Mutations in a minibinder against the histone acetyltransferase Rv0428c-like SH3 domain-containing protein

The surface covered by the binder comprised several strands, a nearby loop and an extended stretch rich in proline and arginine. It belonged to the histone acetyltransferase Rv0428c-like SH3 domain-containing protein, of which the sequence used here may represent one domain.

Target sequence: MNLPEPGHRVVVRYMLPTGQATDALGELLSADAETVTVDGKRGVERIPRSAIIAAKEVPPPPAPRPRRHPSSPA

Starting binder, 79 residues: SIYRFTVQYLSTVEKDVLEYKRIIKNKAKQLGMDVDIEDIPGYIGFEAVVETKSKRIAKRFKKFVDMLANNVEYVFREQ

The two are predicted to dock like this:
């Protein structure tokens, strides 16, 4: 699995010690042989490489935009 | 005024996208908000635009999305 260069935005799916999977999304700050560091909405996460299930580069954060489909109140 | 959230969810797993679409749609319905969801081309994810004319309802939706998974991001604007 190849990670993008630090500075790119990523989503990283990784295994918690509980055996459950979770995701980190944010800026890839660093990636060395043992640890990947992602700066997301809840702060910086340090993720063991051995726990990583999948990783993918993602687009920029959302920008404001109006709705595009006909009105359909919930 | 219109209170608008542009919510973005990005994942590595397709089934989680379907789950989070349902989560966003159901909450918007519960709160009486307007919602529009589109997949993001080339990615495993979606953007949802969620709106209300009620400041009180917008505050409730904000608290809800702030508690969701780390890979749920949004921008909020009053128009």
């Amino acid at each position: 699995m190849n990670l993008p260069e630090p500075g790119h935005r990523v989503v990283v799916r990784y295994m918690l010690p509980t055996g459950q999977a979770t995701d980190a999304l944010g800026e890839l700050l660093s990636a060395d042989a043992e640890t990947v560091t992602v700066d997301g909405k809840r702060g910086v996460e340090r993720i063991p490489r051995s726990a990583i299930i999948a990783a993918k580069e993602v687009p920029p954060p959302p920008a404001p935009r109006p709705r595009r489909h006909p009105s359909s109140p919930a | 005024s219109i209170y608008r959230f542009t919510v973005q969810y990005l994942s590595t797993v397709e089934k989680d996208v379907l789950e989070y679409k349902r989560i966003i749609k159901n909450k918007a319905k519960q709160l009486g908000m307007d919602v529009d969801i589109e997949d993001i081309p080339g990615y495993i994810g979606f953007e949802a635009v969620v709106e209300t004319k009620s400041k009180r309802i917008a505050k409730r939706f904000k608290k809800f999305v702030d508690m969701l998974a780390n890979n749920v991001e949004y921008v909020f604007r009053e128009q």

All structures, and the effect of every mutation on binding, were predicted by computer rather than measured. Each mutant of the binder was made from, and compared with, the best design at that point, called the parent.

The first mutant was Q8->S + D36->A. In the binder's first strand, Q8 had hydrogen-bonded to the backbone of target P60 and rested against P62. In its second, D36 had contacted target R67 and H69 and bonded to the backbone of R68 and H69. The pair yielded a binder predicted to grip the target far less firmly than the parent. It could not be placed reliably on the target. The shorter side chains may have given up backbone bonds, but their effects could not be separated.

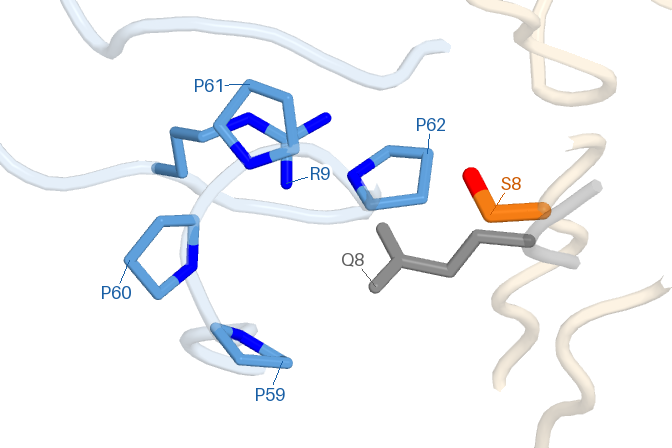
Q8->S near target R9 and P59 to P62, with the old side chain gray, the new one orange and target residues blue. Throughout, dashed lines are the polar contacts of just the one model drawn; the description keeps to bonds found in a majority of the models.

E73->R changed a fourth-strand glutamate that had formed a salt bridge with target R9 and touched L25 and P62. In this mutant, the modelled interaction was greatly weakened. The arginine reached target L25 and K41 but lay close to R9, and binder A69 lost its backbone hydrogen bond to target K41. Repulsion between the two arginines probably contributed.

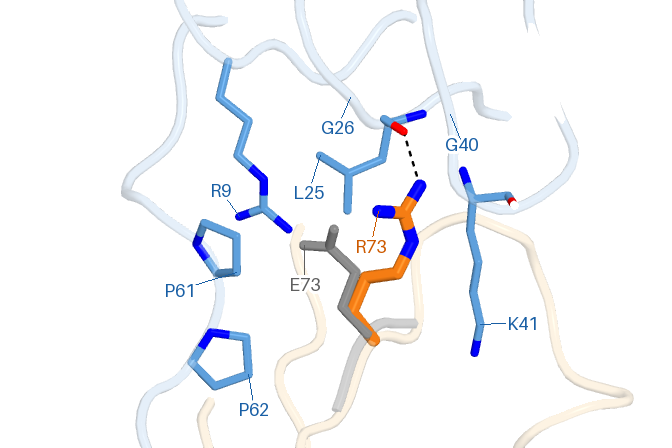
E73->R beside target R9, L25, K41 and P62.

Q8->N shortened the amide side chain that had met target P60 and P62. It lowered predicted affinity sharply. The asparagine still touched target P62 but made no bond to the P60 backbone, and binder T6 and V75 lost contact with target A63. Glutamine's extra methylene apparently supplied the reach for that bond.

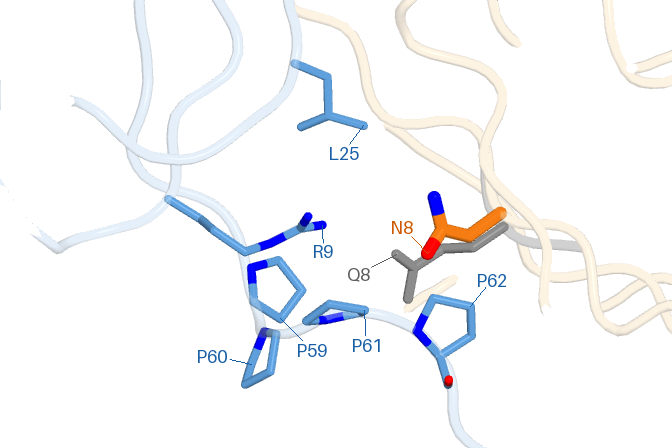
Q8->N with target R9, L25 and P59 to P62.

V49->L enlarged a third-strand residue lying against target R65 and R67. As a result, computed affinity decreased steeply. Leucine kept both partners, but binder R4, T6 and D34 parted from target P66, A63 and R67, respectively. The added bulk may have nudged this stretch of the target away from the binder's sheet.

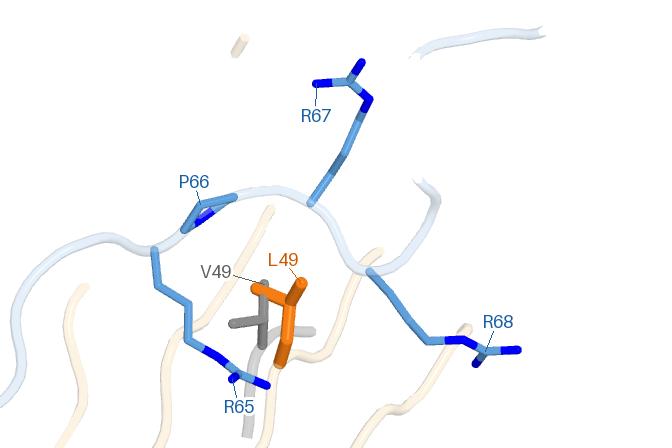
V49->L alongside target R65 to R68.

E73->L put a hydrophobic side chain in place of the glutamate that had contacted target R9, L25 and P62. Its expected affinity trailed the parent's by a wide margin. No dependable bound arrangement emerged, so it was unclear whether the lost charge or leucine's shape was responsible.

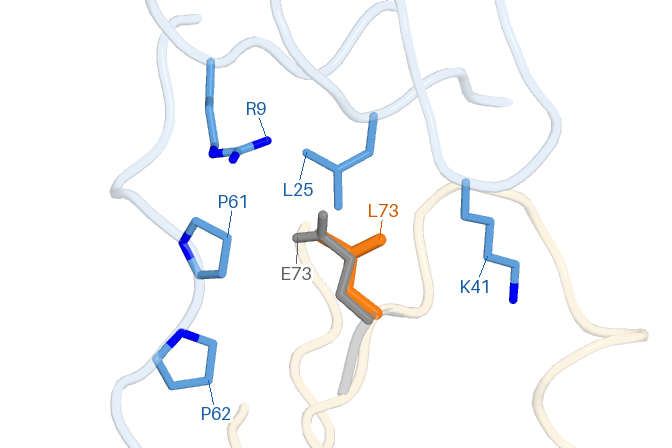
E73->L near target R9, L25, K41 and P62.

T6->V replaced a first-strand threonine that had touched target A63 and hydrogen-bonded to the R65 backbone. This was a predicted gain for binding, and the mutant became the parent. Valine lay against target P62 and P64 instead. Exchanging a hydroxyl for a methyl probably suited the nonpolar proline rings while adding little bulk.

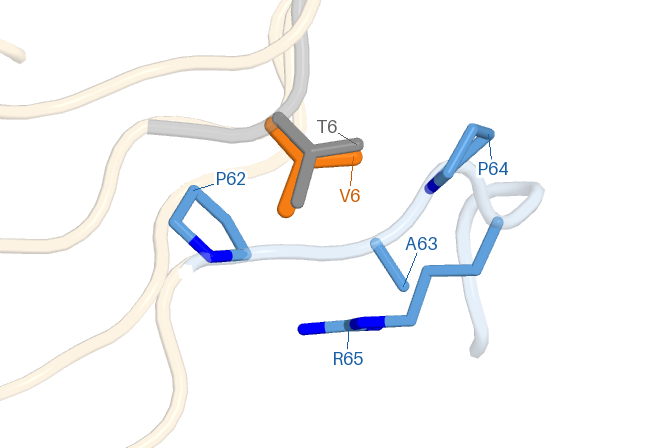
T6->V with target P62, A63, P64 and R65.

D36->S + V75->F altered two binder strands. D36 had made a salt bridge with target R67 and bonded to the R68 backbone, while V75 had covered target P62, A63 and P64. The resulting binder was modelled as holding the target much less firmly than the parent. Serine made no lasting contact, and phenylalanine kept valine's partners, although binder V6 lost target P64. The missing carboxylate, crowding by the ring, or both could have been responsible.

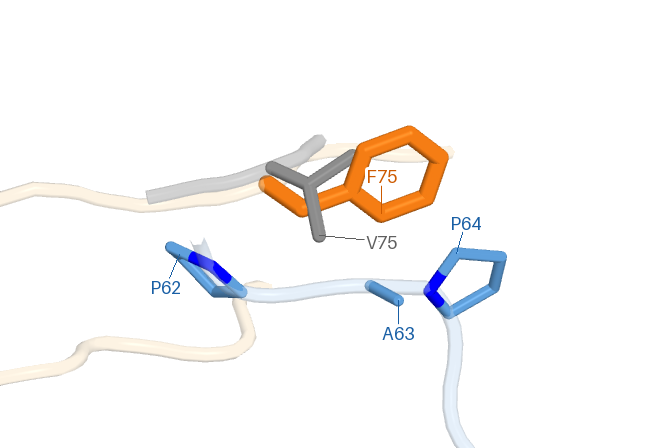
V75->F over target P62, A63 and P64.

L10->N + E73->V replaced a first-strand leucine touching target L25, V58 and P59, along with the glutamate paired with target R9. Here the predicted interaction was strengthened, and both mutations were carried forward. Asparagine retained target V58 and P59, and valine retained only P62. Binder Q8 gained a hydrogen bond to target R9, while binder I40 and Y43 reached target P59 and E57, respectively. The salt bridge was thus dispensable in this setting. A compact valine may have fitted where leucine and arginine had not, though neither mutation could be credited alone.

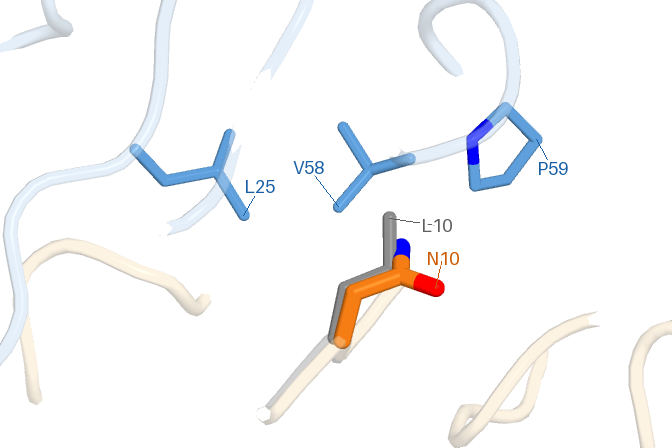
L10->N beside target L25, V58 and P59.

E51->Q + Y74->F neutralized a third-strand glutamate bridged to target R67 and removed the hydroxyl from a fourth-strand tyrosine that grazed target P62. Together they lowered computed affinity substantially. Phenylalanine remained marginal, but glutamine had no stable partner, and binder D34 and D36 no longer lay against target R67. This suggested that E51 helped position that arginine, although the mutation was not tested separately.

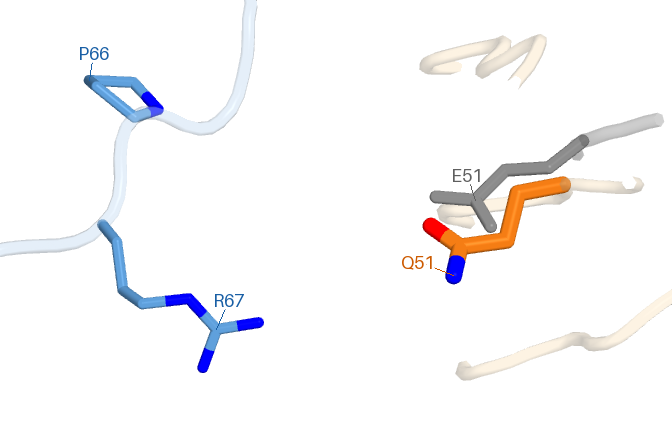
E51->Q near target P66 and R67.

Y43->L + Y74->K exchanged a loop tyrosine lying across target E57, V58 and P59, and the tyrosine at the edge of target P62. With these changes, predicted affinity fell far below the parent's. The complex was too uncertain for contacts to be read, leaving both the loss of rings and the new positive charge as possible causes.

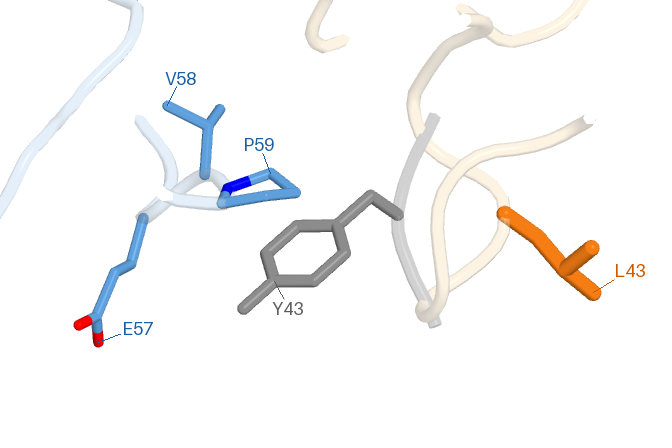
Y43->L with target E57, V58 and P59.

Y43->F removed only the hydroxyl from the ring covering target E57 to P59. Its expected affinity roughly equalled that of the parent, which was retained. Phenylalanine made the same contacts, implying that the hydroxyl contributed little.

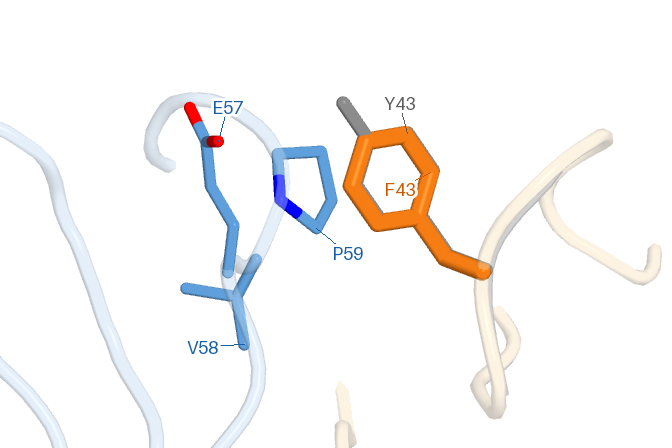
Y43->F beside target E57, V58 and P59.

E47->K + V75->T reversed a third-strand charge paired with target R65 and introduced a hydroxyl where valine had met target P62 to P64. The combination was a large predicted loss for binding. No trustworthy placement was obtained. Lysine may have repelled the arginine, and threonine may have matched the prolines poorly.

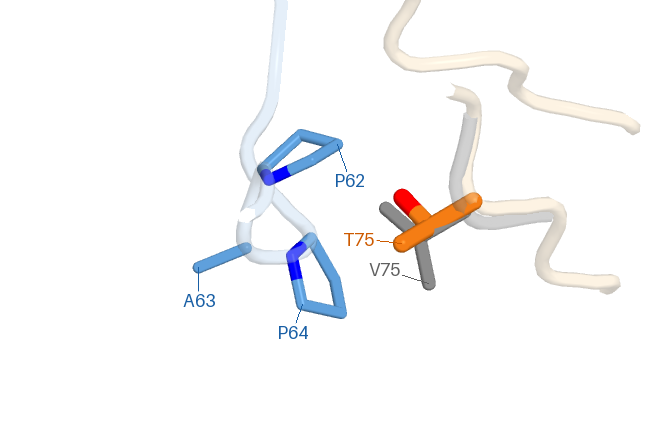
V75->T laid onto the parent's pose, with target P62, A63 and P64.

K25->R + D36->E changed a first-helix lysine with no regular target contact and lengthened the aspartate engaging target R67 to H69. This binder was predicted to grip about as firmly as the parent and was not adopted. The new arginine also lacked a steady partner. Glutamate lost the salt bridge to target R67 but kept the backbone bonds to R68 and H69, which may explain the tolerance.

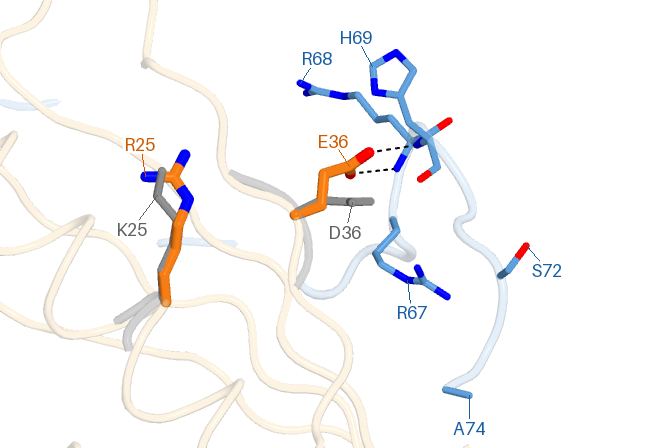
K25->R + D36->E, with target R67, R68 and H69.

T12->V + V72->I modified a loop threonine resting on target V11, A54 and A55, and a fourth-strand valine whose backbone bonded to target K41. The modelled interaction was stronger, and this mutant became the parent. Binder V12 kept threonine's partners and added target R13 and K56, while binder I72 preserved the backbone bond. Binder N70 gained a hydrogen bond to target T22, whereas Q8 and D36 lost theirs to target R9 and H69. Better nonpolar packing at position 12 was a plausible cause, but was not isolated.

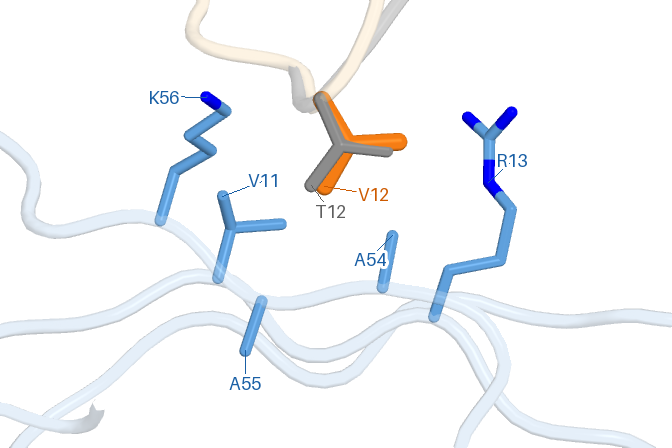
T12->V among target V11, R13, A54, A55 and K56.

Y43->L + V65->Y replaced the ring over target E57 to P59 and enlarged a second-helix valine that only brushed target K41. The pair reduced predicted affinity severely, and the binding mode could not be established. Both mutants containing leucine at position 43 had now fared poorly, hinting that the ring mattered, although each carried a second mutation.

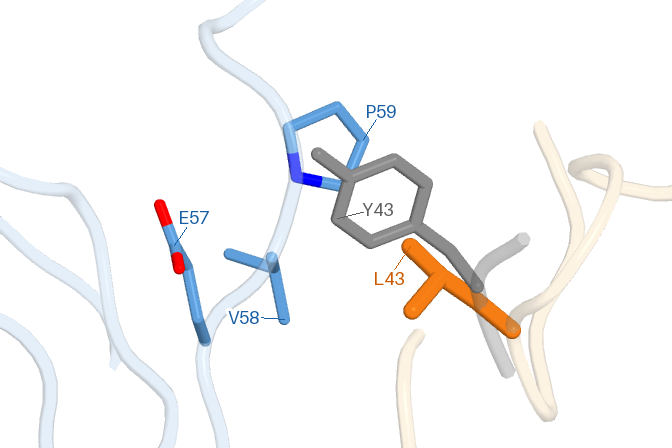
Y43->L near target E57, V58 and P59.

D34->E + D36->E lengthened two second-strand aspartates, both touching target R67 and the latter also bonded to the R68 backbone. Computed affinity held roughly steady, and the parent was kept. Both glutamates touched target R67, and binder E36 gave up the salt bridge while adding a bond to the target's H69 backbone. This edge of the interface apparently accepted either acidic side chain.

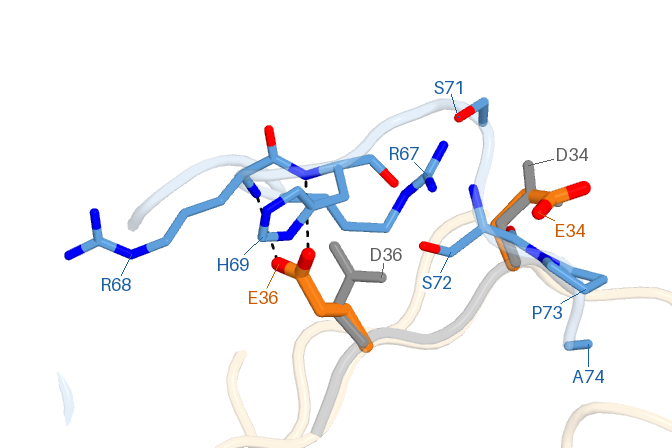
D34->E + D36->E alongside target R67, R68 and H69.

The best design carried T6->V + L10->N + T12->V + V72->I + E73->V. Its interface was modelled with confidence, and its predicted binding was far better than that of the starting binder.

Final sequence: SIYRFVVQYNSVVEKDVLEYKRIIKNKAKQLGMDVDIEDIPGYIGFEAVVETKSKRIAKRFKKFVDMLANNIVYVFREQ

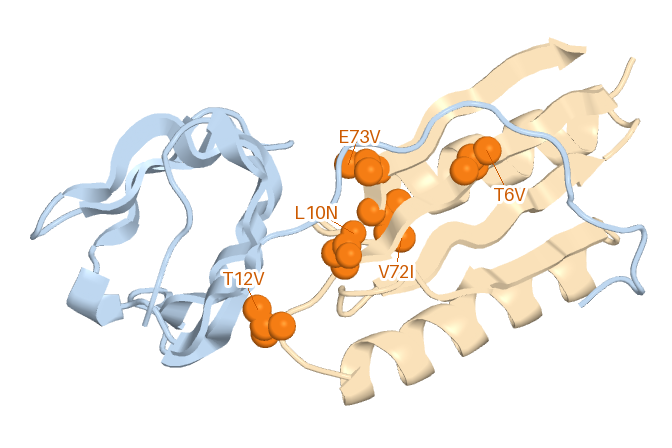
The final complex, with the target pale blue, the binder pale orange and side chains that differ from the start as orange spheres.

Overall, the predictions favored compact nonpolar side chains against target P62 to P64, supplied by valines at binder positions 6, 73 and 75. They also favored glutamine at binder position 8 to reach the target backbone, and apparently an aromatic ring at 43 over target E57 to P59. Valine at binder position 12 covered the target's strands, although it, like N10, I72 and V73, was supported only as part of a pair. Target R65, R67 and R68 were met by acidic binder residues at 34, 36, 38, 47 and 51 around a small valine at 49, with aspartate or glutamate accepted at 34 and 36. The clearest changes to avoid were shortening Q8, enlarging V49 to leucine, and placing arginine or leucine at 73. On the less direct evidence of double mutants, the predictions also disfavored removing the acid at 36, 47 or 51, losing the ring at 43, and making position 75 bulky or polar.